# A nanobody against a phytoplasma DUF2963 protein

Our target was a DUF2963 domain-containing protein from Paulownia witches'-broom phytoplasma, possibly just one domain of it: MYSYDGKTIYSITEYDSKTRNLIKKTLYYSNGKISYITEYNPQTGNEIKYIAYKKDGKTIDSIIEYDPQIENRTKYTLYNSDGTIKMVQTF

Our starting binder was this 121-residue nanobody: QVQLQESGGGLVQPGGSLRLSCAASGRTVNIRRASWFRQAPGKEREFVAVAHVRPDLTFYADSVQGRFTVSRDDAKNTVYLQMNSLKPEDTAVYYCAIEQKLNLREVSFYWGQGTQVTVSA

Backbone model:
């Protein structure tokens, strides 16, 4: 995965040892800062968690959680810059 | 195999509006996220907005919340960014990105070429 300005965005993928299906993908900017992480149910391929990072690539901005069977959003957590919870919404 | 082409950038006065478009061509399947990023000269590329697989699930960077709206038109394979109340600090090259899941083992991420937005009096 490549950036248009000469910087490369890349990803690391992780797989379940039994099914060999995707379980996690971490997307990085070319400077090594994390942009987001997606976690998957290896049986269905559905997303179960999405973690977005703030500009610093270290502090979590928000987390979306999904039901692993039907891929419906079950929880959204938004974080302050100091790592404390700003808001939690359940569905 | 997916090519992204942005349009709609330009020079605009503070307080003005622009609508960016990002057309996807080639084989698109199971688009999980359609996003906008931006990069100003001398700065790192930063997240602007994302529309997740459901159109009503959108998120924005704090700096653009309430002023920008991301949307998808899957029938046209096009992603939009409506930018209102533009400020000089919004000046940047804007890039669209699409993440698609091809199968249980493969996820691909594609960048557009970028479109310049300049907000100046």
């Amino acid at each position: 995965m490549y950036s248009y300005d000469g910087k490369t965005i890349y990803s690391i993928t992780e797989y379940d040892s039994k099914t060999r299906n995707l379980i996690k993908k971490t997307l990085y900017y070319s400077n090594g800062k994390i942009s987001y992480i997606t976690e998957y149910n290896p049986q269905t391929g559905n997303e179960i968690k999405y973690i977005a990072y703030k500009k610093d690539g270290k502090t979590i901005d928000s987390i979306i959680e999904y039901d692993p069977q039907i891929e419906n959003r079950t929880k959204y957590t938004l974080y302050n810059s100091d790592g404390t919870i700003k808001m939690v919404q359940t569905f | 195999q997916v090519q992204l082409q942005e349009s709609g950038g330009g020079l605009v006065q503070p307080g003005g509006s622009l609508r960016l478009s990002c057309a996807a061509s080639g084989r698109t399947v199971n688009i999980r996220r359609a996003s906008w990023f931006r990069q100003a000269p001398g700065k790192e590329r930063e997240f602007v907005a994302v529309a997740h697989v459901r159109p009503d699930l959108t998120f924005y960077a704090d700096s653009v919340q309430g002023r920008f709206t991301v949307s998808r038109d899957d029938a046209k394979n096009t992603v939009y960014l409506q930018m209102n109340s533009l400020k000089p600090e919004d000046t940047a090259v804007y890039y669209c990105a699409i993440e698609q899941k091809l199968n249980l083992r493969e996820v691909s991420f594609y960048w557009g070429q970028g479109t310049q937005v300049t907000v100046s009096a």

Nothing here was measured: the structures and binding effects were all computational predictions. Residues are numbered sequentially along each chain, without an antibody numbering scheme.

## The site

Picture a face of β-strands bordered by loops. The target offered aromatic and aliphatic side chains there, including L27, Y36, Y40, Y50, I64 and Y76, with charges such as K25, E47 and D61 among them.

The nanobody began with its CDR1 arginines, R32 and R33, paired with target E47. CDR2 covered the area around target I64, while CDR3 stretched from target Y36 to the loop containing R20 and N21. Framework residues added contacts at the side.

## CDR1 and CDR3 on the target's strands

We began with R32Y+R105K+F109L, a mutant predicted to bind far worse than the starting design. Binder R32 had formed salt bridges with target E47 and E71, R105 had hydrogen-bonded to the target's T19–N21 loop, and F109 had rested against target L27 and Y36. The mutant could not be placed reliably, and this result alone could not tell us which substitution was responsible.

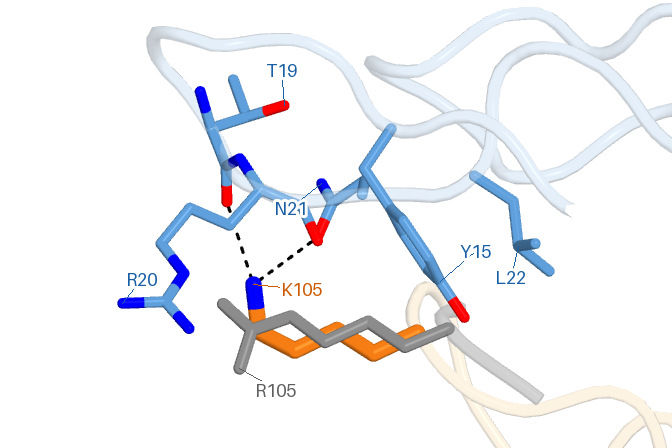
R105K beside target T19, R20, N21 and L22, with the old side chain in gray, the new one in orange and target residues in blue. The close-ups each come from a single predicted structure, whose polar contacts are dashed; a bond that most other predictions lack is treated as absent in the text.

Following F109Y, the target was expected to be bound about as well as before. The phenylalanine had leaned on target L27 and Y36, whereas the tyrosine only grazed those residues and K25. That suggested close ring contact here was worth little. We kept the starting design.

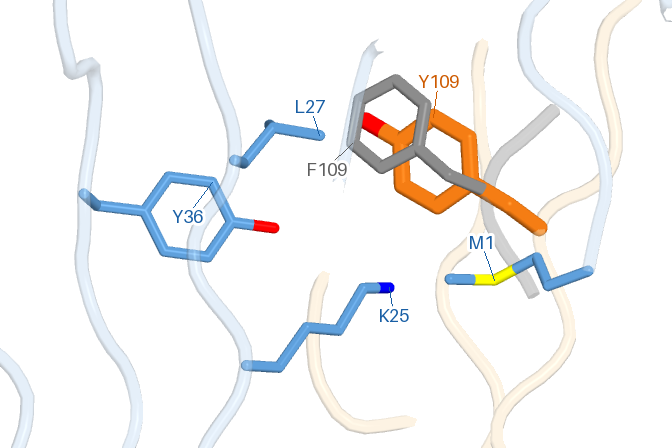
F109Y with target K25, L27 and Y36.

R33Y, by prediction, bound less tightly than the starting design. The arginine had both paired with target E47 and lain against target Y50, and the mutant had no dependable placement. A tyrosine can cover a ring but cannot balance an acid's charge, a plausible reason for the loss.

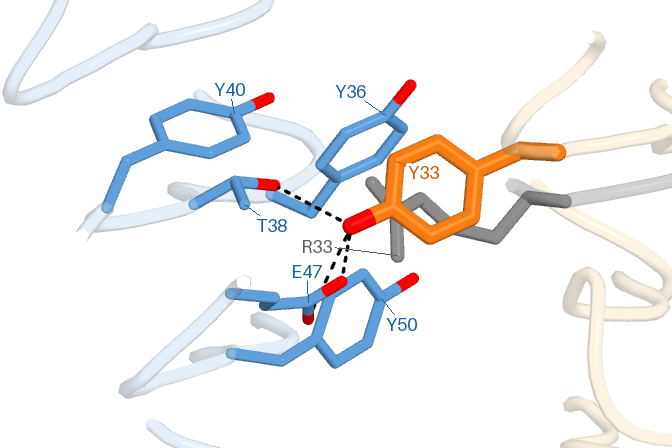
R33Y with target Y36, Y40, E47 and Y50.

The E99Q mutant was modelled as a far weaker binder. In CDR3, E99 had touched target Y36 and hydrogen-bonded to it. Glutamine is nearly the same shape, yet the complex became uncertain, hinting that the negative charge mattered.

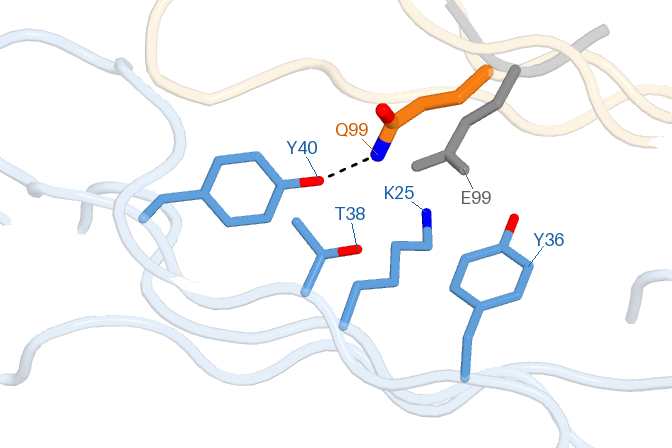
E99Q with target K25, Y36, T38 and Y40.

## Near the target's D61 and G45

After F59R, predicted binding was far better than for the starting design. The CDR2 phenylalanine had sat against target I64 and Y76. Arginine traded those contacts for a salt bridge with target D61, although it also came near the positive target K54. Elsewhere, binder E99 gained a salt bridge with target K25. The new charge pairs apparently outweighed both the lost ring contacts and the repulsion, and this became the best design so far.

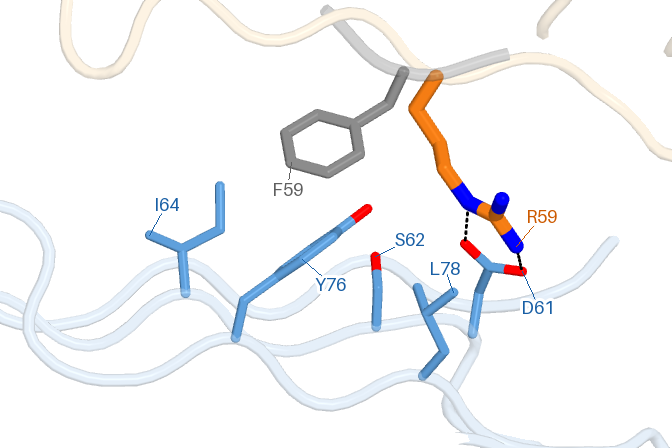
F59R with target D61, S62, I64, Y76 and L78.

Adding K101R was expected to loosen binding relative to that design. Both lysine and arginine lay against target Y40 and G45 and hydrogen-bonded to the G45 backbone. Elsewhere, binder D56 gained a salt bridge with target R73, while binder E99 came close to the like-charged target E47. These contacts offered no clear explanation, and the lysine stayed.

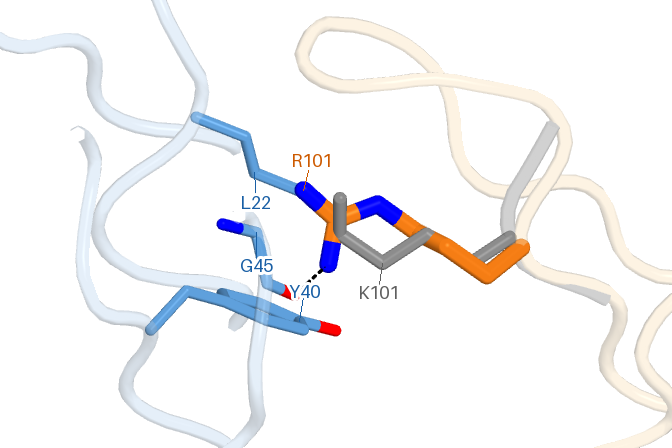
K101R with target L22, Y40 and G45.

## CDR3 opposite K25 and Y36

The E99R mutant was predicted to bind far worse than the best design so far. Remember that the glutamate now engaged both target K25 and Y36. No convincing complex emerged with arginine, which would have offered a positive charge to a positive lysine.

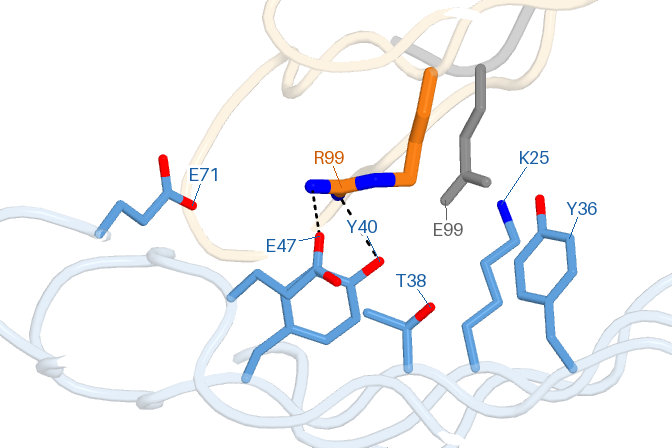
E99R with target K25, Y36, Y40 and E47.

With E99Y, too, the target was expected to be bound far more weakly. Tyrosine could in principle hydrogen-bond to target Y36, but it is bulky and could not replace the salt bridge with target K25. Its position remained unresolved.

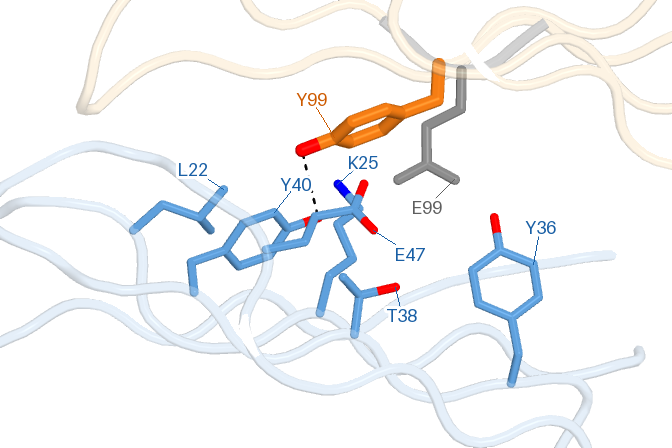
E99Y with target K25, Y36, Y40 and E47.

E99I gave a far looser predicted grip than the best design so far, again without a trustworthy structure. Isoleucine's hydrocarbon side chain could supply neither the charge for target K25 nor the hydrogen bond to target Y36.

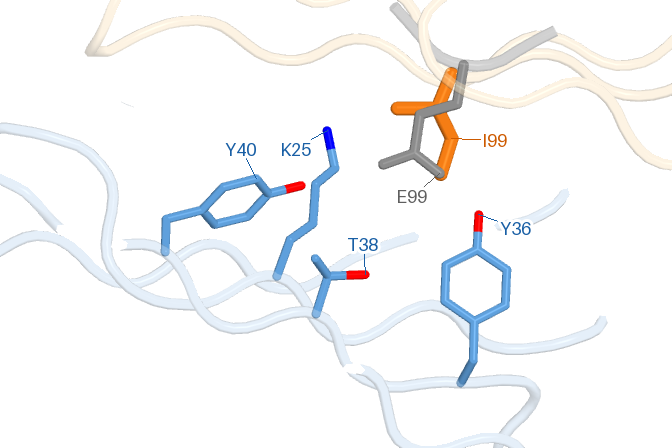
E99I with target K25, Y36, T38 and Y40.

E99Q, now made alongside R59, was once more computed to bind far worse, with no settled placement. An amide can hydrogen-bond but cannot form the salt bridge with target K25. Positive, aromatic, aliphatic and neutral polar replacements had all fared alike, so we could infer that the carboxylate itself was important. E99 stayed.

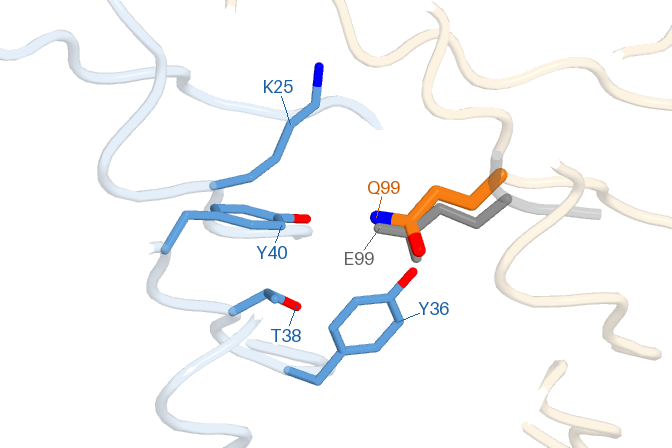
E99Q with target K25, Y36, T38 and Y40.

## Across the three binding loops

R32Y by itself left predicted binding far worse than in the best design so far. It removed the charge that had paired with target E47 and E71, and the nanobody could no longer be positioned with confidence. This substitution might therefore have been enough to account for our opening triple mutant's result, though that did not clear its two companions.

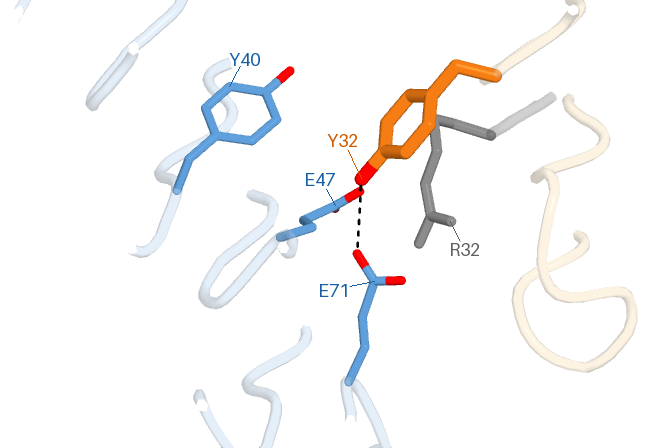
R32Y with target Y40, E47 and E71.

The R33F+L57R+F109Y mutant was expected to hold the target far less tightly. Binder R33 had engaged target E47 and Y50, L57 had nestled against target I64 and Y76, and F109 had touched target L27. There was no reliable new structure to inspect. Since F109Y had been neutral earlier, suspicion fell on the other two, which this mutant could not separate.

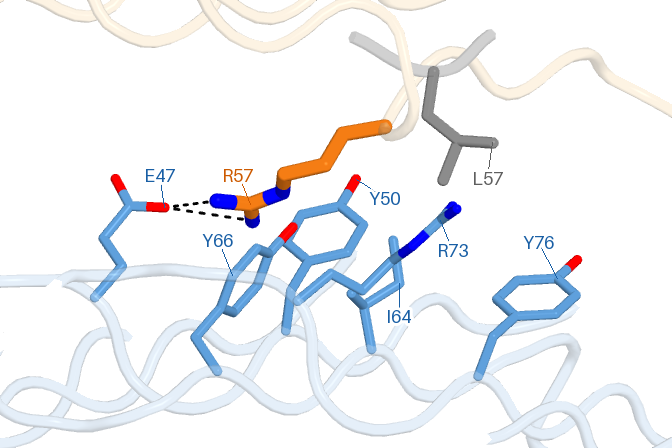
L57R with target E47, Y50, I64, Y66 and Y76.

The F109D mutant was predicted to bind better than the best design so far. Aspartate gave up the ring's contact with target L27 and formed a salt bridge with target K25. Binder E99 also came near target E47, a potential repulsion that did not prevent the gain. As the tyrosine result had suggested, ring contact seemed dispensable here, and an acid beside the lysine appeared more useful. We carried D109 forward with R59.

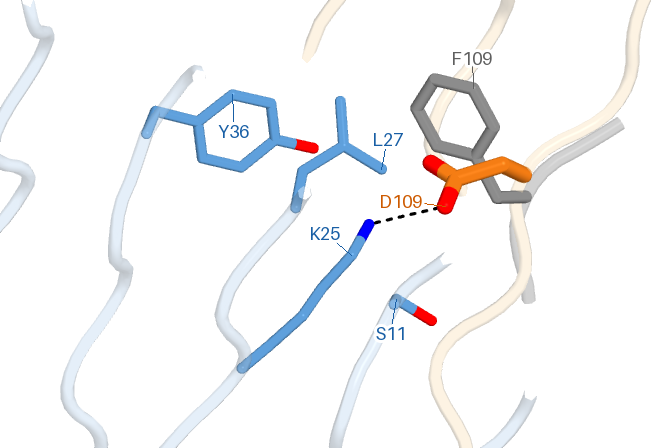
F109D with target S11, K25, L27 and Y36.

Following R33Y+R59P+K101L, modelled binding was far weaker than for that updated design, and the arrangement of the complex was uncertain. Three positive side chains went at once: R33, the partner of target E47; R59, which paired with target D61 and touched L78; and K101, which hydrogen-bonded to the target's G45 backbone. Proline might also have strained the binder's backbone. Only R33Y had been tested alone, so we could not divide up the loss.

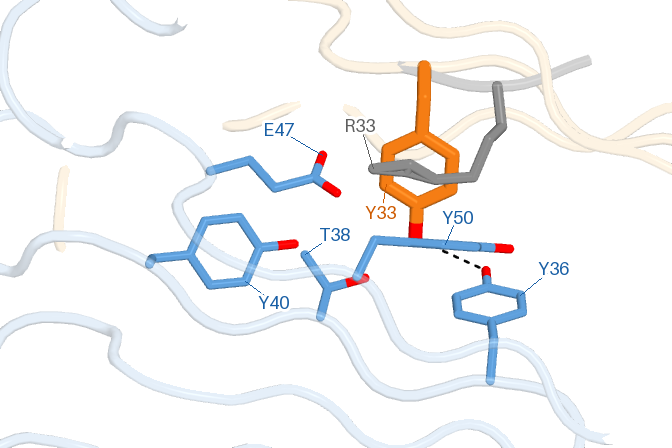
R33Y with target Y36, Y40, E47 and Y50.

L57R alone was predicted to bind far less tightly than the best design so far. Yet look at what the arginine gained: a salt bridge with target E47 and hydrogen bonds to target Y66 and the E71 backbone. Further polar contacts appeared through binder E44, H52 and R54.

In exchange, the leucine's contacts with target I64 and Y76 vanished, binder H52 left target Y50 and I64, and binder P55 left target R73. The likely lesson was that added polar bonds could not repay a disrupted hydrophobic fit across CDR2. We kept L57.

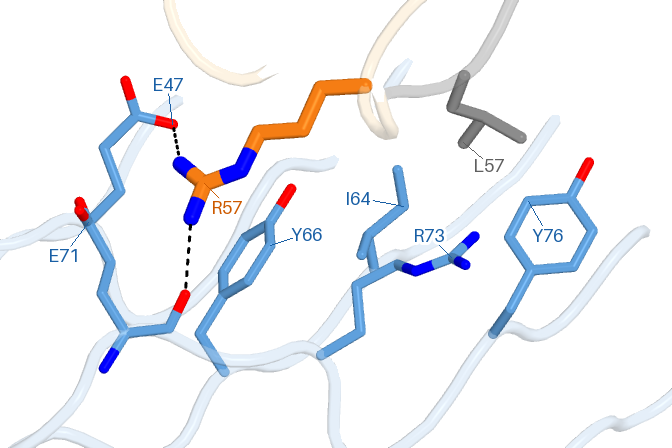
L57R with target E47, I64, Y66, E71 and Y76.

The H52F+D56N+R105Y mutant came out as a better predicted binder than the best design so far. Phenylalanine kept the histidine's contacts with target Y50 and I64, using a less polar ring. Binder D56 had made no steady contact, and asparagine only brushed target F91. Tyrosine surrendered R105's hydrogen bonds to the target's T19–N21 loop and lay lightly near target Y15, R20, N21 and L22.

Meanwhile, binder P55 moved from target R73 onto I64, T74 and F91. Binder R59 no longer crowded target K54, and binder R32 lost its bridge to target E71. A snugger hydrophobic fit for CDR2 was a reasonable reading, but no single substitution could take the credit. All three were retained.

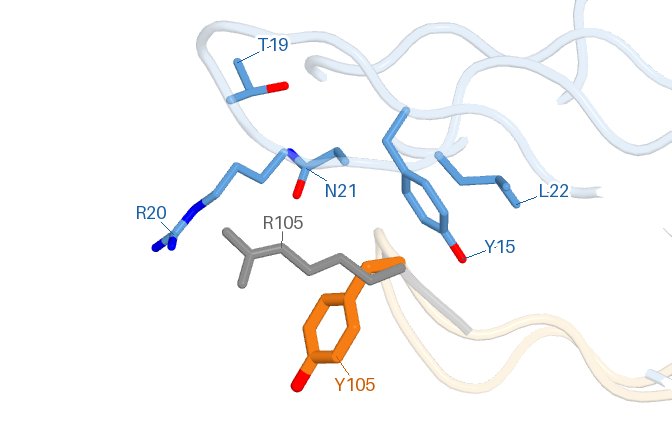
R105Y with target Y15, T19, R20, N21 and L22.

## The assembled interface

The best design overall carried H52F+D56N+F59R+R105Y+F109D. It had a confidently modelled interface and was predicted to bind far better than the starting nanobody.

Its sequence was: QVQLQESGGGLVQPGGSLRLSCAASGRTVNIRRASWFRQAPGKEREFVAVAFVRPNLTRYADSVQGRFTVSRDDAKNTVYLQMNSLKPEDTAVYYCAIEQKLNLYEVSDYWGQGTQVTVSA

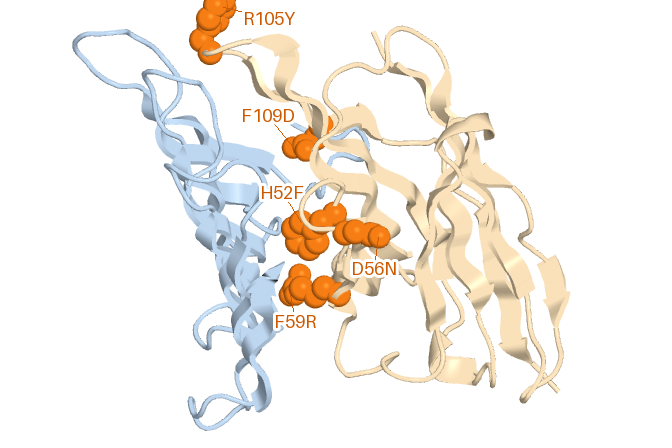
The whole final complex, with the target in pale blue, the binder in pale orange and side chains that differ from the start as orange spheres.

## What this target wants from a binder

So what did the predictions favor? First, charges matched to particular partners. On the binder, that meant glutamate at 99 for target K25 and Y36, aspartate at 109 for the same lysine, arginines at 32 and 33 for target E47, and arginine at 59 for target D61. At 101, facing target Y40 and G45, lysine was preferred to arginine.

Second, they favored a hydrophobic CDR2 surface over target Y50, I64, Y76 and F91, supplied by binder F52, P55 and L57. The evidence was most direct for L57, since F52 was supported only together with N56 and Y105.

The changes to avoid, on these predictions, were taking the acid from binder position 99, swapping either CDR1 arginine for an aromatic ring, and putting arginine at 57. Arginine was favored at 59 and disfavored just two residues away, so a new salt bridge seemed worthwhile only where the surrounding hydrophobic fit survived.